A binder for Ten1, a subunit of the CST complex from Pleosporales, has to cover a chemically mixed surface. Nonpolar patches on loops, strands and a helix lie among charged and polar groups, which are costly to strip of water unless they find new partners.

Target sequence: MSGPVPSTLVLLSDLPQCAPGSKVRFLGCVDEYLVKTATLRLTHNHPVSASPVVANLDIEHVLERAKQRDVDVGTWLNVIGYVQQRKEKGVFVQAVAMWDAGNIDLEVYAKALQARKSAS

Starting minibinder, 92 residues: SLEKIINEAQDYVPYISLIAVDDNYIEMRFDAKELGIEESEIKKLKSFKGIKVKKKGSGKVVVKVENLSEEAKKYLEKLFEKLIERYKKKEN

The two are predicted to dock like this:
């Protein structure tokens, strides 16, 4: 099946298990914006964990379209991106798109994600 | 089916927020401006029984759907198919 690659909907906490080059869609909350490297550090503590995963999102290629709010700490973002292999320890994703999720209901999000997984 | 088309749209098309989809209820949130959805298309959506549209500012729209007629289902299917095709062209 040739053509554009669809993203796979995942929890941010699942990203460490995604192969490099995977196209993923996930939800994350901005924890920090590292301006010098155009990197957003995103978290999503669901399910609740003592050691939550942090995604390092490279936004260099989407920065021109970003709204000011998209990089504010505390903003929930939808992300489509490619998982990257890097020598540093951690989760790295190159953004294809990011957009403000608004006042998302996290319980509804979790149920919808689970329904998608069960249907596959 | 409408559920399959909506799920496909979420897989390909950015600016559509993850929402609830089941037999009786669909809720989706999207940025009409970023998606290139015209005001006339939003007005058409509002005209169908079972579709409620709320604007959330800055071009963002929440659409709630219950108990759709077949006509409304087909319109929504065509709208999402158009968005998917438009996005696939941009990726090429």
């Amino acid at each position: 099946m040739s053509g554009p690659v669809p993203s796979t909907l995942v929890l941010l906490s699942d990203l460490p298990q995604c192969a490099p080059g995977s196209k993923v869609r996930f939800l994350g909350c901005v924890d920090e914006y590292l301006v010098k490297t155009a990197t957003l550090r995103l978290t999503h503590n669901h399910p609740v964990s003592a050691s939550p995963v942090v995604a390092n999102l490279d936004i260099e290629h989407v920065l021109e379209r970003a709204k000011q709010r998209d990089v504010d700490v505390g903003t929930w973002l939808n992300v489509i991106g490619y998982v990257q292999q890097r020598k540093e320890k951690g989760v790295f994703v190159q953004a294809v798109a990011m957009w403000d999720a608004g006042n998302i209901d996290l319980e509804v999000y979790a149920k919808a994600l689970q329904a998608r997984k069960s249907a596959s | 089916s409408l559920e399959k088309i909506i799920n496909e749209a979420q897989d390909y098309v950015p600016y559509i927020s993850l929402i609830a989809v089941d037999d009786n209820y669909i809720e989706m949130r999207f940025d009409a401006k970023e998606l290139g959805i015209e005001e006339s298309e939003i007005k058409k959506l509002k005209s169908f029984k079972g579709i409620k549209v709320k604007k959330k500012g800055s071009g963002k729209v929440v659409v709630k759907v219950e108990n759709l007629s077949e006509e409304a289902k087909k319109y929504l299917e065509k709208l999402f198919e158009k968005l998917i095709e438009r996005y696939k062209k941009k990726e090429n």

All structures here are predictions, and every verdict on binding comes from scoring their interfaces, not from experiment.

At the start, the binder's first helix meets the target's N-terminal loop, and the stretch that follows runs past target Arg25, Trp99 and Asn78 to the helix bearing Tyr109 and Ala112. The binder's last helix rests against target Pro4. Mutations are always in the binder, and each design is made from, and compared with, the best design so far.

## Design 1: S17K

Binder Ser17, in the first strand, hydrogen-bonds to target Asn78. With lysine here, the design is predicted to bind more weakly, and its placement on the target becomes uncertain. A long, charged side chain probably cannot reproduce serine's short-range bond.

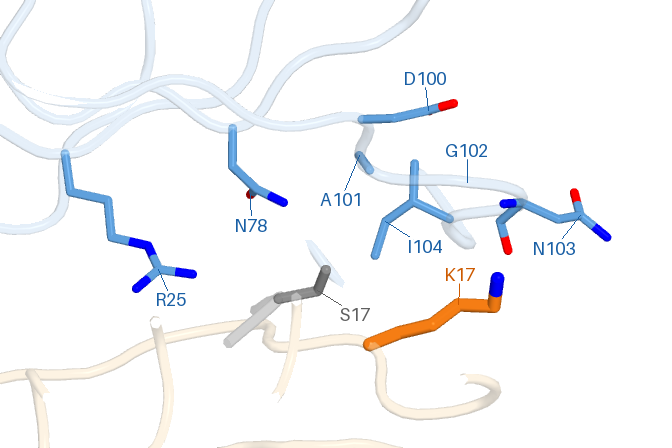
S17K near target Arg25, Asn78 and Asp100 to Ile104, with the old side chain gray, the new one orange and target residues blue. In every panel, a dashed line is a polar contact in that particular model; the text goes by what most predictions agree on, which may be fewer bonds.

## Design 2: E81K+Y87L

Both positions are in the binder's third helix, where Glu81 has no regular target partner and Tyr87 grazes target Val96. The modelled interaction gets weaker. No reliable binding geometry emerges, and the effects of reversing a charge and removing a ring cannot be separated.

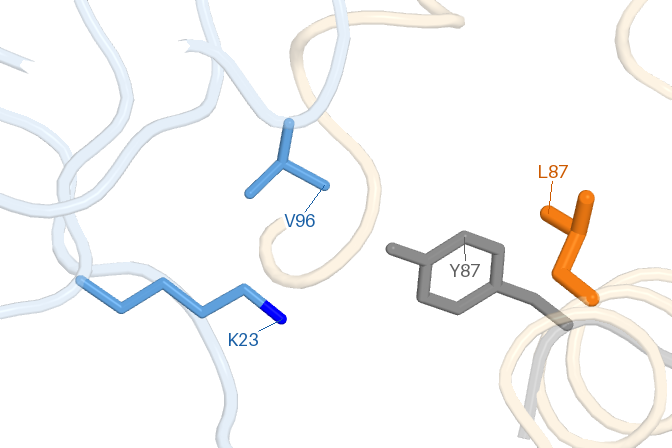
Y87L near target Lys23 and Val96, with the variant laid onto the earlier design's pose.

## Design 3: V13Y

Val13, in the loop after the binder's first helix, only brushes target Arg25. The tyrosine version scores below the starting design and cannot be placed with confidence. The loop may lack room for a large ring.

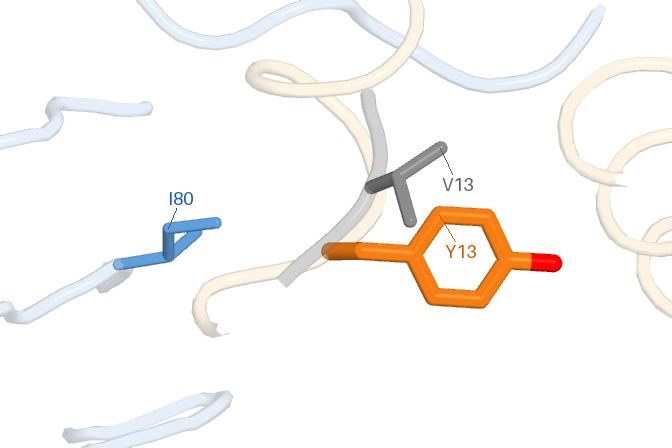
V13Y near target Ile80, with the variant laid onto the earlier design's pose.

## Design 4: I16A

Ile16, in the same binder loop, hydrogen-bonds to target Arg25 through its backbone. Predicted binding is about the same with alanine, and the mutation is not kept.

Ala16 retains that bond and adds a backbone bond to target Trp99. Elsewhere there are gains, such as a bond from binder Val13 to Arg25, and losses, including the salt bridge from binder Glu34 to target Lys67. The isoleucine side chain seems dispensable.

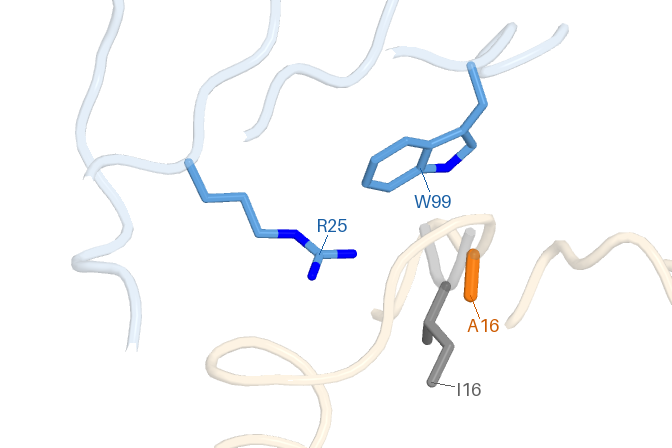
I16A beside target Arg25 and Trp99.

## Design 5: K88R

Lys88, in the binder's third helix, lies against target Pro4. Arginine preserves the charge, yet the modelled interaction weakens and the pose becomes doubtful. Proline offers a nonpolar ring, which may suit lysine's methylene chain better than arginine's broad charged tip.

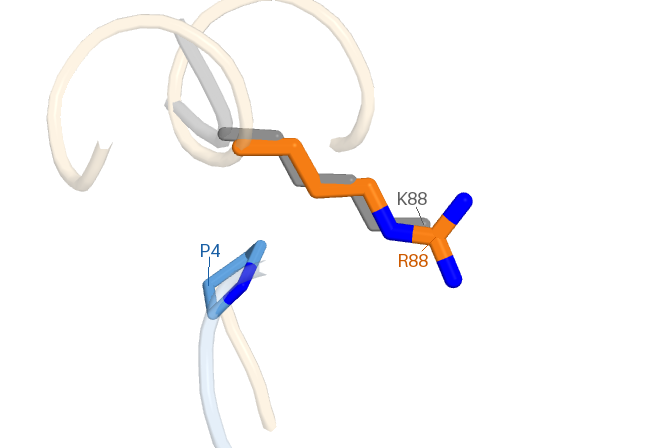
K88R beside target Pro4.

## Design 6: I16D+R29S

Binder Ile16 makes its backbone bond to target Arg25, while Arg29, in the second strand, lightly touches the target loop from Ala101 to Ile104. The pair scores below the starting design, with no dependable pose. Either the new carboxylate or the loss of arginine's reach could be responsible.

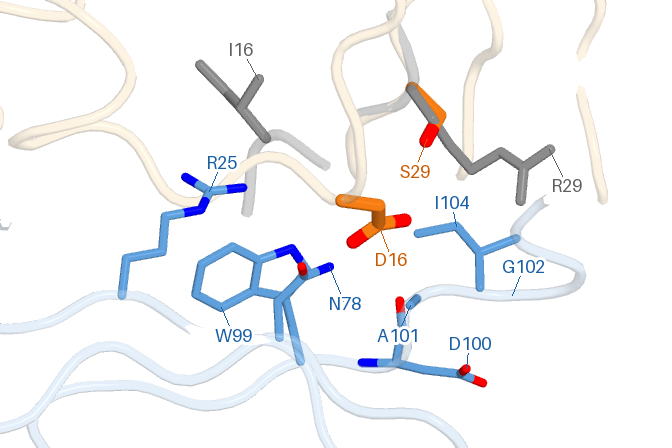
I16D+R29S near target Arg25, Asn78, Trp99 and Asp100 to Gly102, with the variant laid onto the earlier design's pose.

## Design 7: I16L

Leucine moves the side-chain branch at binder position 16, whose backbone bonds to target Arg25. This design is predicted to bind more weakly, and no convincing complex results. Since alanine is tolerated, the trouble may be leucine's particular shape rather than lost isoleucine contacts.

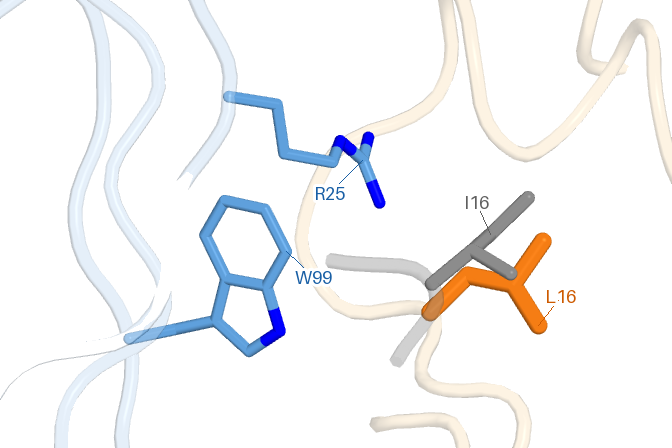
I16L beside target Arg25 and Trp99.

## Design 8: A20L+K33E

Ala20, in the binder's first strand, just reaches target Val108, and the loop residue Lys33 has no consistent target contact. The modelled interaction gets stronger, making this the best design so far, and both mutations carry forward.

Leu20 now sits against Val108, while Glu33 still has no partner. Binder Pro14 also gains contact with target Ile80, though the salt bridge from binder Glu91 to target Lys23 disappears. Better coverage of the nonpolar helix face is a plausible cause, but neither mutation is tested alone.

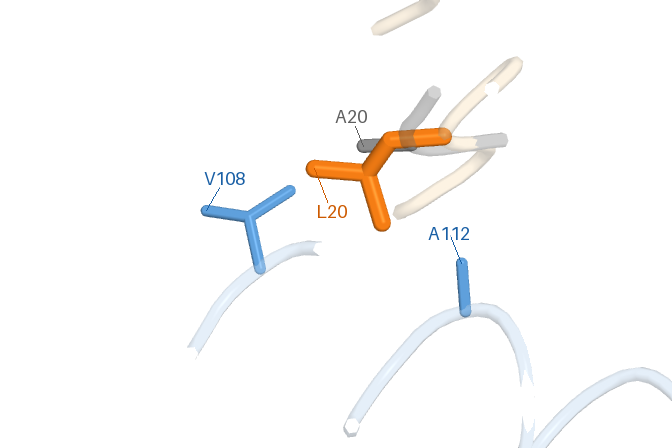
A20L beside target Val108 and Ala112.

## Design 9: D11H

Asp11, in the binder's first helix, makes backbone hydrogen bonding with target Ser7 and a salt bridge with target Arg116. Histidine scores far below the best design so far, and the binder's position is no longer well defined. A mostly neutral ring cannot replace the salt bridge, and its bulk may disturb the neighboring backbone bonds.

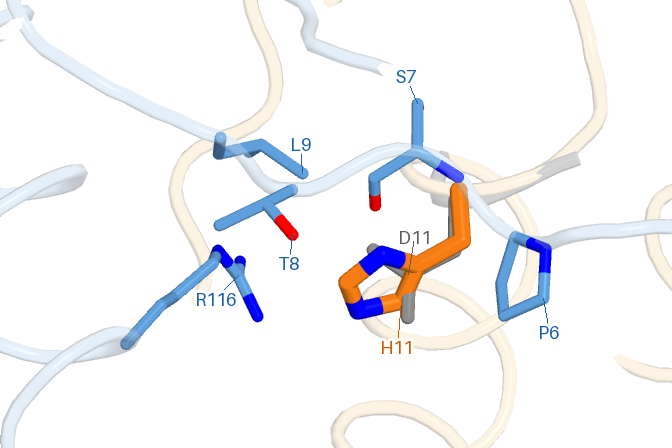
D11H beside target Pro6 to Leu9 and Arg116.

## Design 10: K60E

Lys60, in the binder's fourth strand, began with a salt bridge to target Asp100 but now only skims it. Reversing the charge leaves the modelled interaction essentially unchanged, so lysine stays. Glu60 has no lasting target contact, suggesting that this peripheral pairing contributes little at this stage.

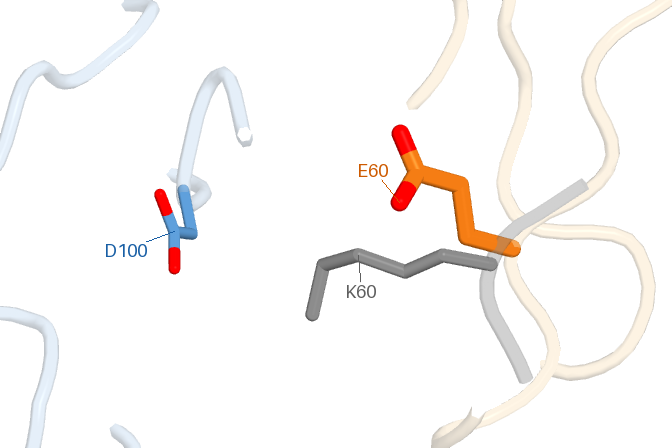
K60E near target Asp100.

## Design 11: L18F

Leu18, in the binder's first strand, nestles against Val108, Tyr109 and Ala112 of the target helix. With phenylalanine, the design is predicted to bind more weakly.

Phe18 holds no persistent contact with the target. Binder Pro14 also loses target Ile80 and Ala97, and binder Tyr12 loses target Val5, despite polar gains at target Arg25 and Lys23. This ring apparently fails to settle where leucine sat and shifts the surrounding fit.

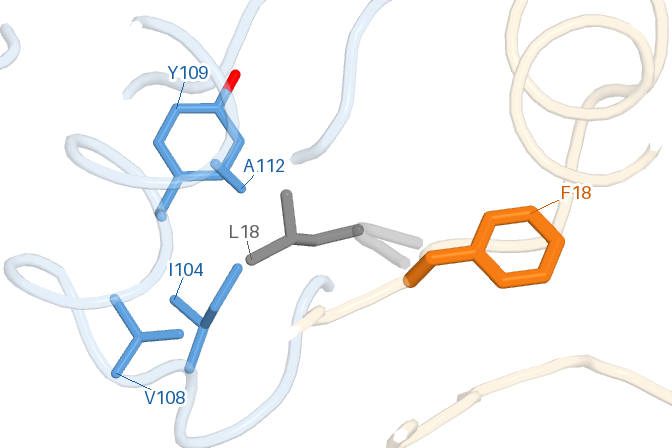
L18F near target Ile104, Val108, Tyr109 and Ala112.

## Design 12: K88F

Phenylalanine replaces the binder lysine that leans on target Pro4. The design scores above the best design so far and takes its place.

Phe88 touches the same proline, with no new partners. Aromatic faces stack well on proline rings, and removing the charge should make the contact cheaper to bury. That reading also fits the poorer prediction for arginine.

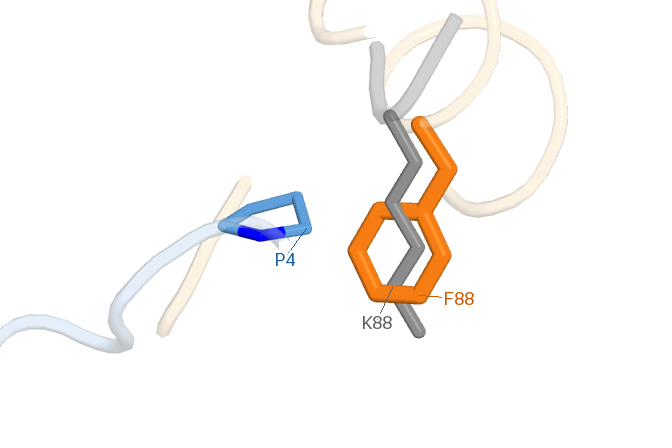
K88F beside target Pro4.

## Design 13: I16V

Valine shortens binder Ile16, the backbone partner of target Arg25, by one carbon. The modelled interaction gets weaker, although Val16 keeps the bond. The contacts do not explain this, and size alone cannot, because the still smaller alanine made little difference in an earlier background.

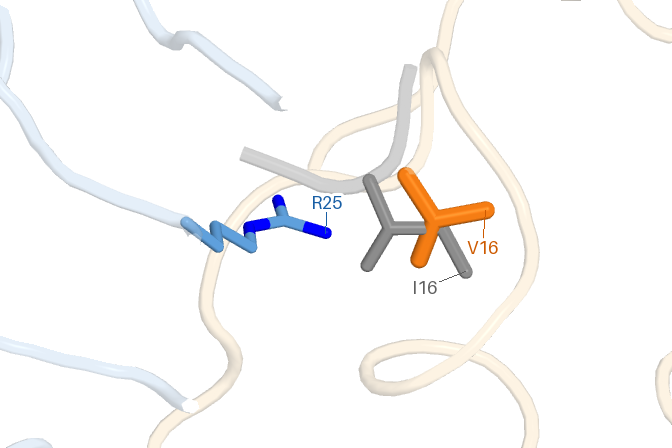
I16V beside target Arg25.

## Design 14: D11E

Glutamate lengthens binder Asp11, which engages target Ser7 and Arg116, while preserving its charge. This version is predicted to bind more weakly.

Glu11 keeps both the hydrogen bonding and the salt bridge, so no missing contact accounts for the drop. The extra methylene may worsen the geometry or cost flexibility on binding. Taken with histidine, the result suggests that both charge and length matter.

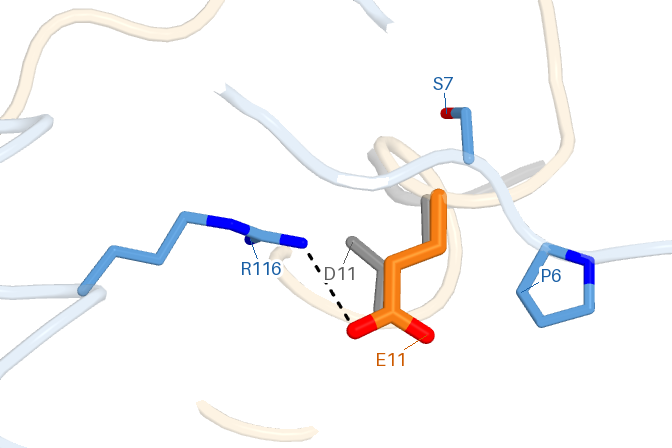
D11E beside target Pro6, Ser7 and Arg116.

## Design 15: L18Y

Binder Leu18, at this point resting on target Tyr109 and Ala112, becomes tyrosine. The modelled interaction gets much stronger, and this becomes the best design so far.

Tyr18 lies against target Ile104, Val108 and Tyr109. The adjacent target loop is engaged too: binder Arg29 contacts Ile104 and hydrogen-bonds to the backbone of Ala101, while binder Lys60 bonds to the backbone of Asp100.

Aromatic bulk alone is an unlikely explanation, given phenylalanine's result. The hydroxyl may favor a different ring position near this polar loop, although no hydrogen bond from it is identified. The phenylalanine design also lacked K88F, so the comparison is imperfect.

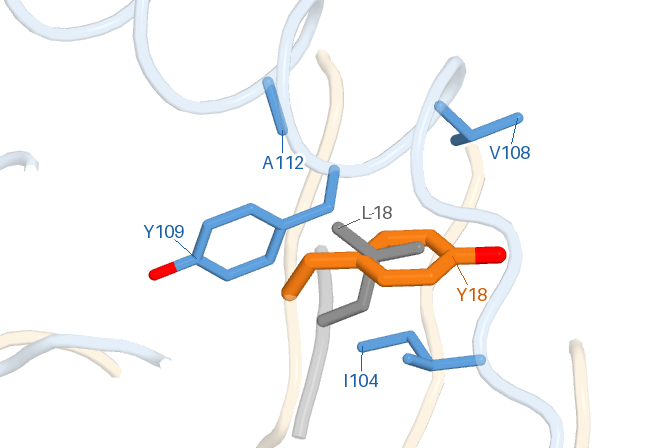
L18Y beside target Ile104, Val108, Tyr109 and Ala112.

## Design 16: D22E+S58N

Neither Asp22, in the binder's first strand, nor the loop residue Ser58 has a stable contact with the target. The design scores level with the best design so far, and neither mutation is retained. Glu22 forms a salt bridge with target Lys111, and Asn58 grazes target Arg69. Such edge contacts may only repay the cost of displacing water.

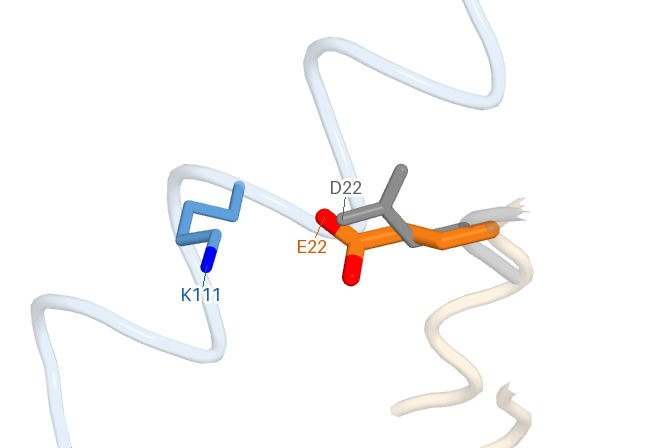
D22E beside target Lys111.

## Design 17: E27K

Glu27, in the binder's second strand, makes glancing contact with target Val108. Predicted binding hardly changes with lysine, and glutamate stays. Lys27 touches Val108 just as lightly, and a new hydrogen bond from binder Gln10 to target Arg116 brings no evident benefit. The sign of the charge seems unimportant here.

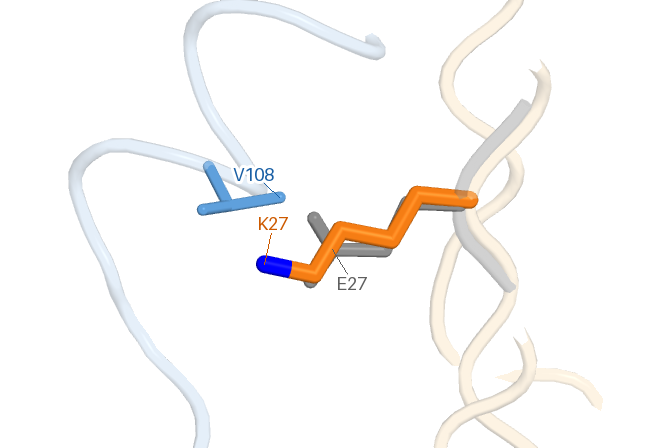
E27K near target Val108.

## What the target wants

The best design overall is design 15, carrying L18Y+A20L+K33E+K88F. It is predicted to bind far more tightly than the start, with a confidently modelled interface.

Final sequence: SLEKIINEAQDYVPYISYILVDDNYIEMRFDAEELGIEESEIKKLKSFKGIKVKKKGSGKVVVKVENLSEEAKKYLEKLFEKLIERYFKKEN

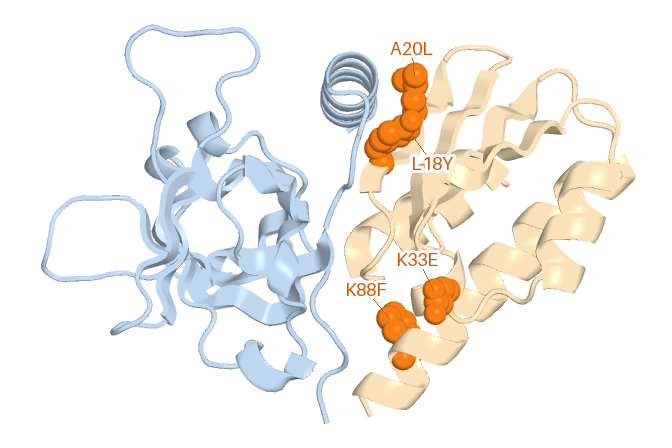
The final complex, with the target pale blue, the binder pale orange and side chains that differ from the start as orange spheres.

The predictions favor a binder whose residues 10 to 20 carry most of the interface. Asp11 supplies a short acidic side chain for target Arg116 and backbone bonding to Ser7. The backbones of binder Gln10, Val13 and Ile16 bond to target Arg25, and the small, polar Ser17 meets Asn78. Binder Pro14 and Tyr15 cover target Trp99, though neither was varied.

Nonpolar coverage is favored on both flanks. On the target helix and the loop before it, binder Tyr18 covers Ile104, Val108 and Tyr109, while Leu20 ends up against Lys111 and Ala112. Binder Arg29 and Lys60 reach that loop's backbone. On the other flank, target Pro4 favors an aromatic partner at binder position 88, alongside Tyr12 and Tyr87.

The predictions argue against histidine or glutamate at binder position 11, tyrosine at 13, leucine or valine at 16, lysine at 17, phenylalanine at 18 and arginine at 88. Reversing or extending peripheral charges at 22, 27 and 60 offers little. They favor preserving the central hydrogen bonds and fitting the flanking patches closely, where even similar side chains are not interchangeable.